Editing a minibinder against an Actinomadura helix-turn-helix protein

The target is a helix-turn-helix domain-containing protein from Actinomadura, possibly a single domain of it: MTTQLRSPHEQVAEEVRALLARRRMSGRAAARQLGWTSDYMHRRLDGRTAFDVNDVTAIARLLDVPISALFAGLDSRDDQTRKTLIPDLDKPITQR

The starting design is a 67-residue minibinder: SPYREVKRELRELVEGSPNRERARQFARYSYRMIRRDLERRGGELSEEERREAEEILSLAERFLRNN

The two are predicted to dock like this:
Amino acid sequence: MTTQLRSPHEQVAEEVRALLARRRMSGRAAARQLGWTSDYMHRRLDGRTAFDVNDVTAIARLLDVPISALFAGLDSRDDQTRKTLIPDLDKPITQR
Amino acid sequence: SPYREVKRELRELVEGSPNRERARQFARYSYRMIRRDLERRGGELSEEERREAEEILSLAERFLRNN
Repeated sequence: MTTQLRSPHEQVAEEVRALLARRRMSGRAAARQLGWTSDYMHRRLDGRTAFDVNDVTAIARLLDVPISALFAGLDSRDDQTRKTLIPDLDKPITQR
Repeated sequence: SPYREVKRELRELVEGSPNRERARQFARYSYRMIRRDLERRGGELSEEERREAEEILSLAERFLRNN
């Protein structure tokens, strides 16, 4: 079913979970070190809410990795739009 | 600032990395992430943060168009 495809932010959450697991660090422990509530962290680790720019930089610093490491699991399947990614913001998008 | 850090890493990847797929992945996600941030919190950003965010969008857009 098409609703089972993972969005980019869900893929980032999966990579963050993998990085934490490699360090044997729970989401709760990571949240505590960052000064976040466990709920804030778990909503993002579960993929329900995207990590924002402040979140990804904080996590990268905590784990001592480049920010790009958090994006390593992103799916690159949209090859046909790779060179024409940019939307025409001045034209209305026909939707169904 | 987090925007400056994202911009620095994006520039390093697009200008110096032989791994074009890694640079594309970062450019795509950074673009989406920053656009969403501006839509949700644009009024809370300083002038410098907004300028840096816009530079990220421009750099990512230019890279993806040409690569």

Every structure and outcome here is a computational prediction, and none comes from an experiment.

The first mutant, E5N/R41Y, is much less likely to bind than the starting design, by the model. Binder E5, on helix 1, forms a salt bridge with target R61, and binder R41, on helix 2, forms another with target D52. Both replacements are neutral, and the mutant has no reliable docked position. Either edit could be responsible. The start remains the incumbent, the best design so far.

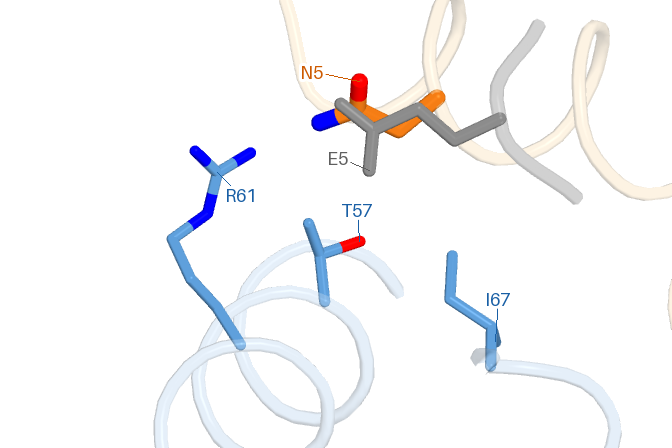
E5N near target T57, R61 and I67, with the old side chain gray, the new one orange and target residues blue. In every panel, a dashed line is a polar contact in that particular model; the discussion ignores those that don't recur across predictions.

With E9R/R32S, the modelled interface deteriorates sharply. Binder E9 rests against target P66 and I67 and hydrogen-bonds to the backbone of I67 and S68, where a carboxylate can accept bonds from amide groups. Arginine manages only a hydrogen bond to S68. Binder R32 merely grazes target P8, so E9R is the likelier culprit.

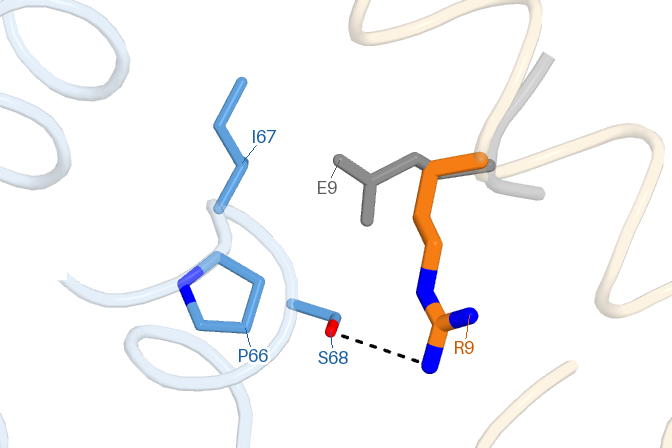
E9R beside target P66, I67 and S68.

Y29D/R41H is inferior by the score. Binder Y29, on helix 2, nestles among target P8, H9, V12, F71 and L74, a largely nonpolar patch suited to an aromatic ring. The small, charged aspartate reaches only F71. Histidine at 41 gives up the salt bridge to target D52, and the binder shifts. Both losses may matter.

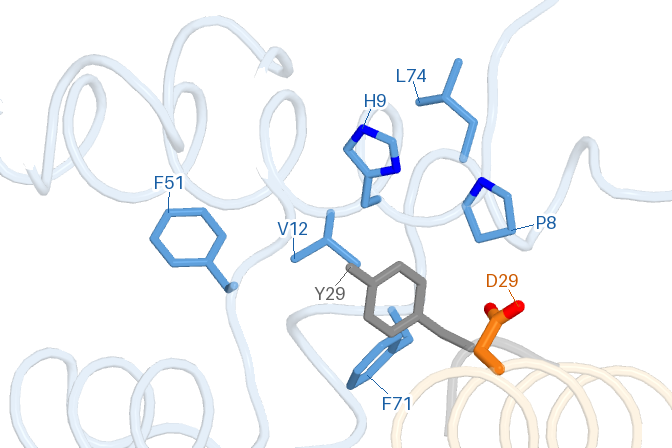
Y29D among target P8, H9, V12, F71 and L74.

E9N/Y29L is predicted to weaken binding greatly, and the model cannot place it with confidence. Asparagine is shorter than glutamate and uncharged, so it may miss the target backbone at I67 and S68. Leucine stays hydrophobic but lacks tyrosine's broad ring.

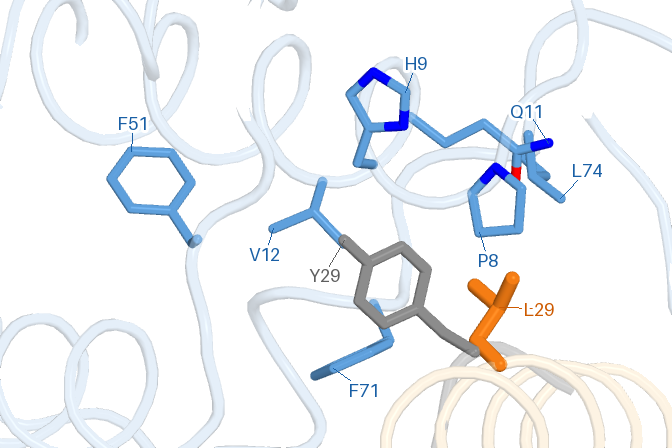
Y29L with target P8, H9, V12, F71 and L74.

By the model, P2M/R36K is far less likely to bind. Binder P2, at the start of helix 1, sits against target V53, N54 and T57, whereas binder R36 only brushes target A50. A compact proline may fit better than a flexible methionine, but without a trustworthy complex this is conjecture.

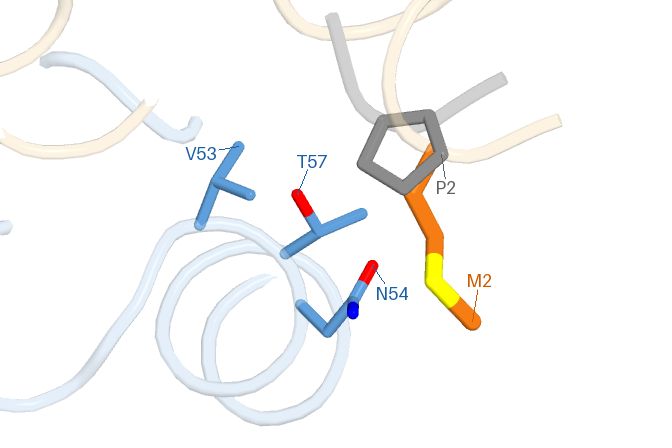
P2M next to target V53, N54 and T57.

The modelled interface deteriorates with P2T/E5I. Threonine retains proline's partners and adds a hydrogen bond to target N54, while isoleucine loses the salt bridge to target R61. Binder Y3 also leaves target V53, and binder Y29 leaves target H9, though other contacts form. An extra hydrogen bond does not guarantee a better design.

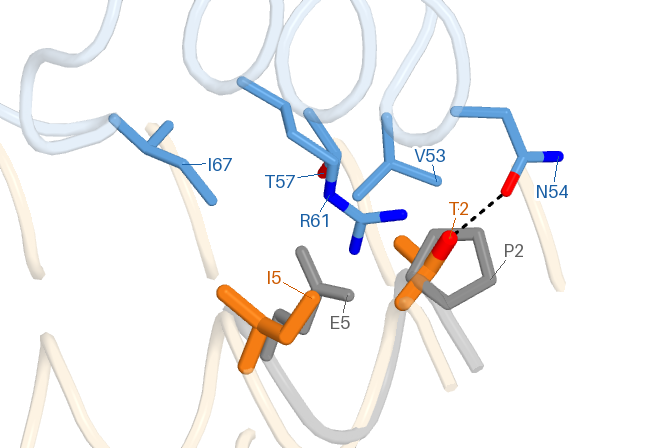
P2T/E5I with target V53, N54, T57, R61 and I67.

R41Q/L64K is predicted to weaken binding. Neutral glutamine only skims target D52 and N54. On helix 3, binder L64 lies against target L85, but lysine there finds no lasting partner, and the binder moves. All the mutants that remove the positive charge at 41 have fared worse, though each carries a second edit.

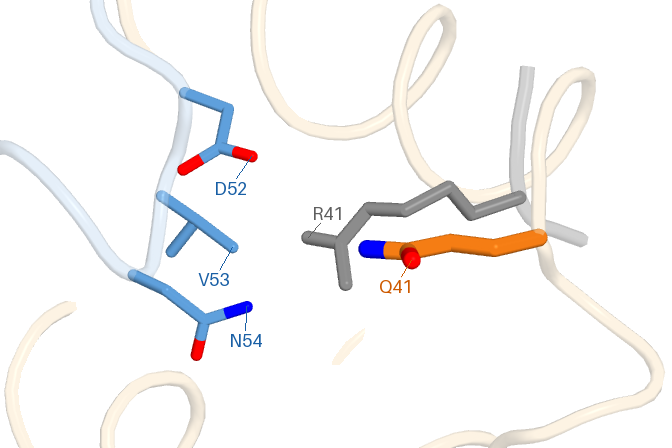
R41Q near target D52, V53 and N54.

E5Q/E21D is about level by the score, so the start stays the incumbent. Glutamine trades the salt bridge to target R61 for packing against target I67. On helix 2, aspartate at 21 loses a faint contact with target S76. The R61 bridge appears dispensable, which points suspicion toward R41Y in the first mutant.

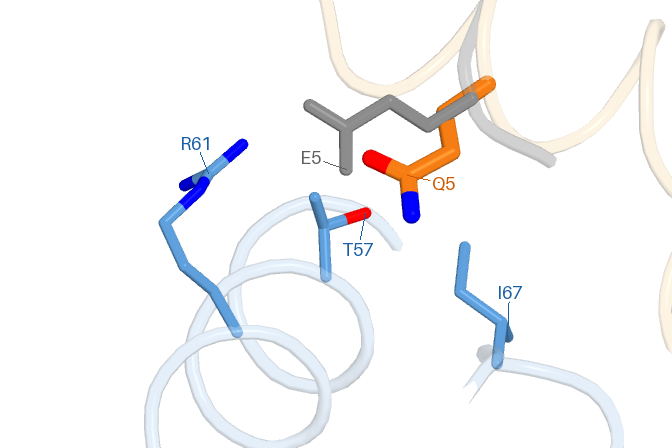
E5Q beside target T57, R61 and I67.

V6K/Y29L is much less likely to bind, by the model, which again finds no dependable arrangement. Binder V6, on helix 1, lightly touches target V53, T57 and I67, a potentially awkward place for a long, charged lysine. Y29L has now accompanied two collapses, suggesting that hydrophobicity alone is insufficient at 29.

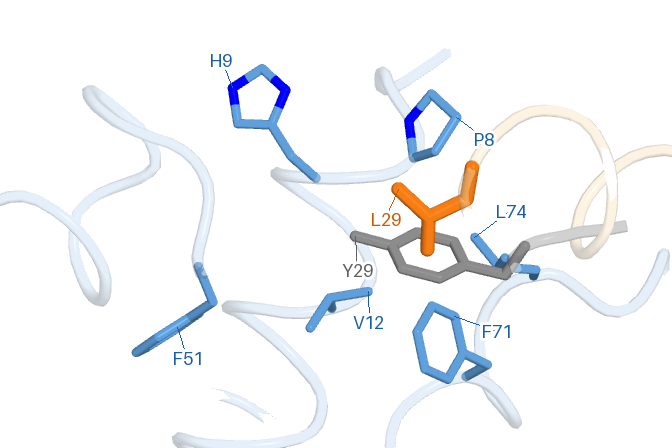
Y29L facing target P8, H9, V12, F71 and L74.

E5S/L64M leaves predicted binding essentially unchanged and is not kept. Serine abandons target R61, methionine exchanges packing on target L85 for a glancing contact with R82, and binder R28 gains a salt bridge to target D79. Neither original contact seems essential, although the new bridge may compensate.

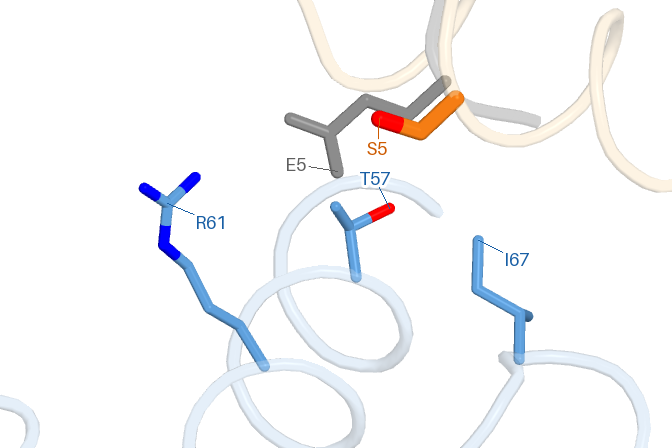
E5S with target T57, R61 and I67.

With R32W/R41K, the modelled interface improves, and this mutant becomes the incumbent. Where binder R32 hardly met the target, tryptophan spreads its large ring over target H9, A50 and L85. Lysine preserves the salt bridge to target D52. As the binder resettles, its R28 reaches target I86, its Y29 reaches L85, and its R36 hydrogen-bonds to T49, while its L64 leaves L85. The added aromatic packing plausibly drives the gain, but neither edit is tested alone.

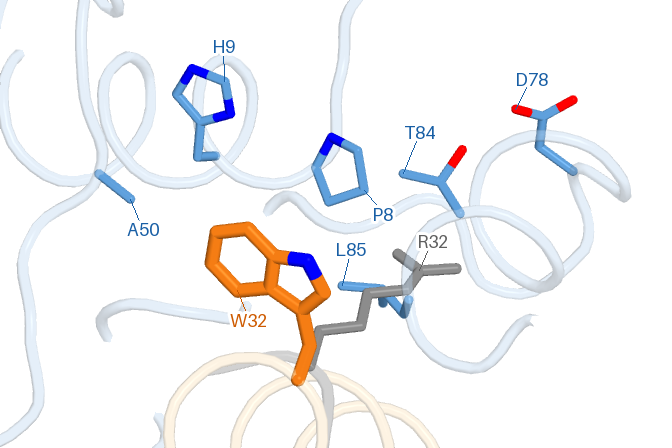
R32W among target P8, H9, A50 and L85.

Added to this incumbent, E9H/D37F is predicted to weaken binding severely. Binder D37, on helix 2, lies near the like-charged target D52 and against V53. Phenylalanine removes that apparent repulsion and packs on D52. Histidine at 9, however, loses the backbone hydrogen bonds and scarcely reaches target P66 and S68. As with arginine and asparagine, the missing carboxylate is a likely cause.

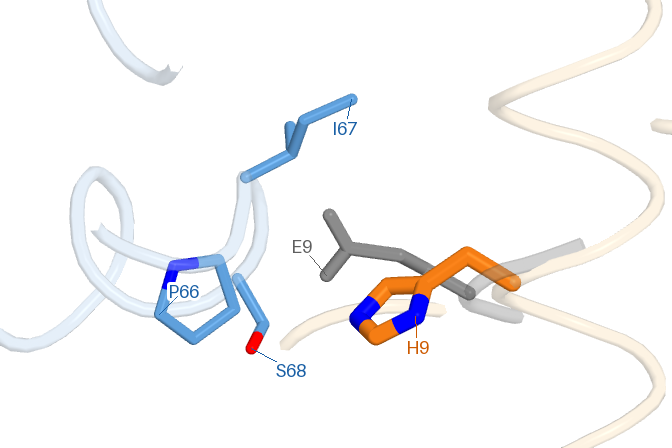
E9H beside target P66, I67 and S68.

E21A/Y29R is far inferior by the score. Alanine loses the hydrogen bond that binder E21 now makes to target S76. Arginine at 29 holds target P8 and F71 but releases H9, V12, L74 and L85, and in the shifted complex binder W32 leaves target A50. Charge and flexibility seem poor substitutes for the ring.

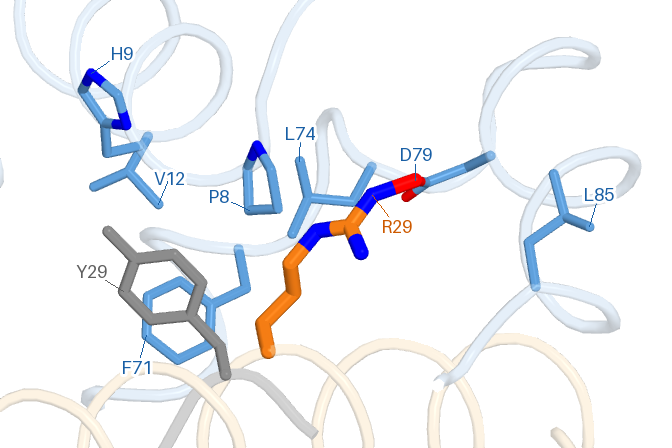
Y29R with target P8, H9, V12, F71, L74 and L85.

F26K/I34V is more likely to bind, by the model, and takes over as the incumbent. Both edits are on helix 2. Binder F26 covers target I67, S68 and F71, while lysine touches only F71, presumably through its hydrocarbon stem. Valine at 34 retreats from target V53, and binder E21 trades its hydrogen bond to target S76 for packing. These mostly reduced contacts do not explain the gain.

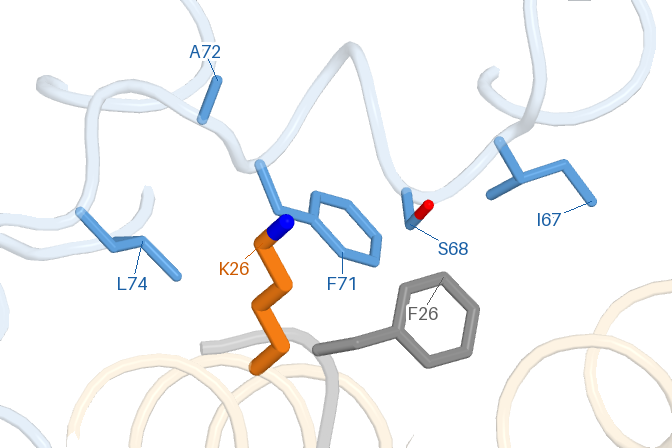
F26K near target I67, S68 and F71.

With K26M/Y31M, the modelled interface holds roughly steady, and the incumbent stands. Methionine at 26 recovers target I67 and S68, while methionine at 31, also on helix 2, loses the tyrosine's contact with target L89. The binder shifts, making and breaking other contacts. The effects may cancel, or both positions may be tolerant.

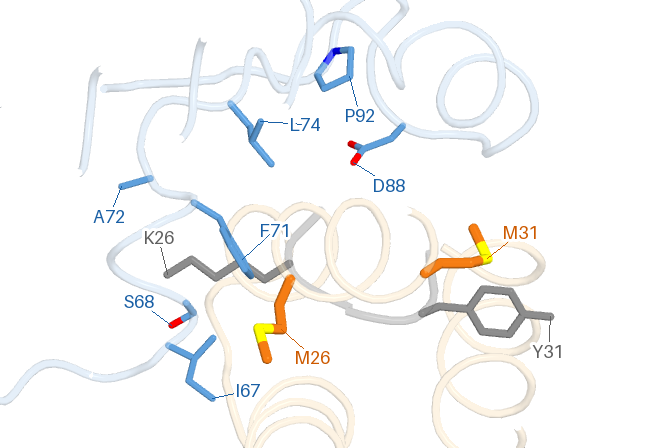
K26M/Y31M with target I67, S68, F71, D88 and P92.

N19Q/R35S makes no appreciable difference to predicted binding and is not carried forward. Binder position 19, in a loop, has no stable target partner as either amide. Serine at 35, on helix 2, loses only arginine's marginal contacts with target P87 and K91. Both sites appear peripheral.

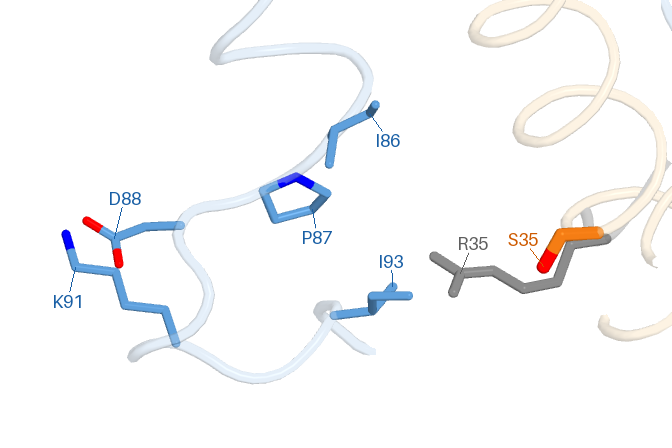
R35S near target P87 and K91.

The best design overall carries F26K/R32W/I34V/R41K. It is superior to the start by the score, and its interface is confidently predicted: SPYREVKRELRELVEGSPNRERARQKARYSYWMVRRDLERKGGELSEEERREAEEILSLAERFLRNN

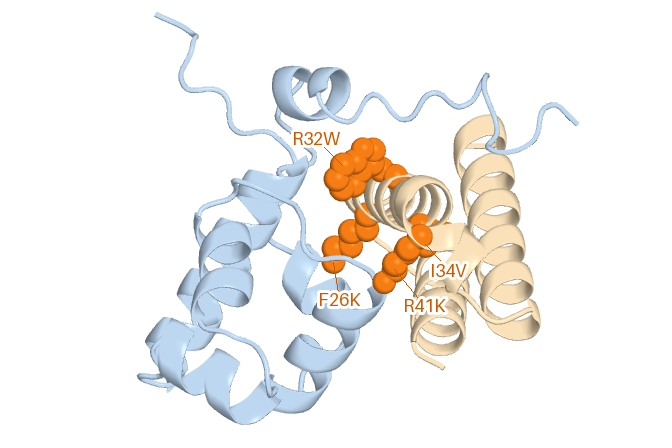
The final complex, with the target pale blue, the binder pale orange and side chains that differ from the start as orange spheres.

For this target, the predictions favor a binder whose helix 2 presents tyrosine at 29 to target P8, H9, V12, F71 and L74, and tryptophan at 32 to target H9 and A50. They favor glutamate at 9 against the target backbone at I67 and S68, and lysine or arginine at 41 opposite target D52. Proline at 2, against target N54 and T57, also seems worth keeping. Binder M33 packs on target D52, V53, V56 and F71, but is never varied.

There appears to be more freedom at binder position 5, which accepts glutamine or serine, at 26, which accommodates lysine or methionine, and at 19 and 35. Valine at 34 belongs to the best design, with no demonstrated role of its own. The predictions discourage replacing E9, putting a charged or aliphatic residue at 29, and removing the positive charge at 41. Because the edits all come in pairs, these preferences are inferences, firmest where different mutants agree.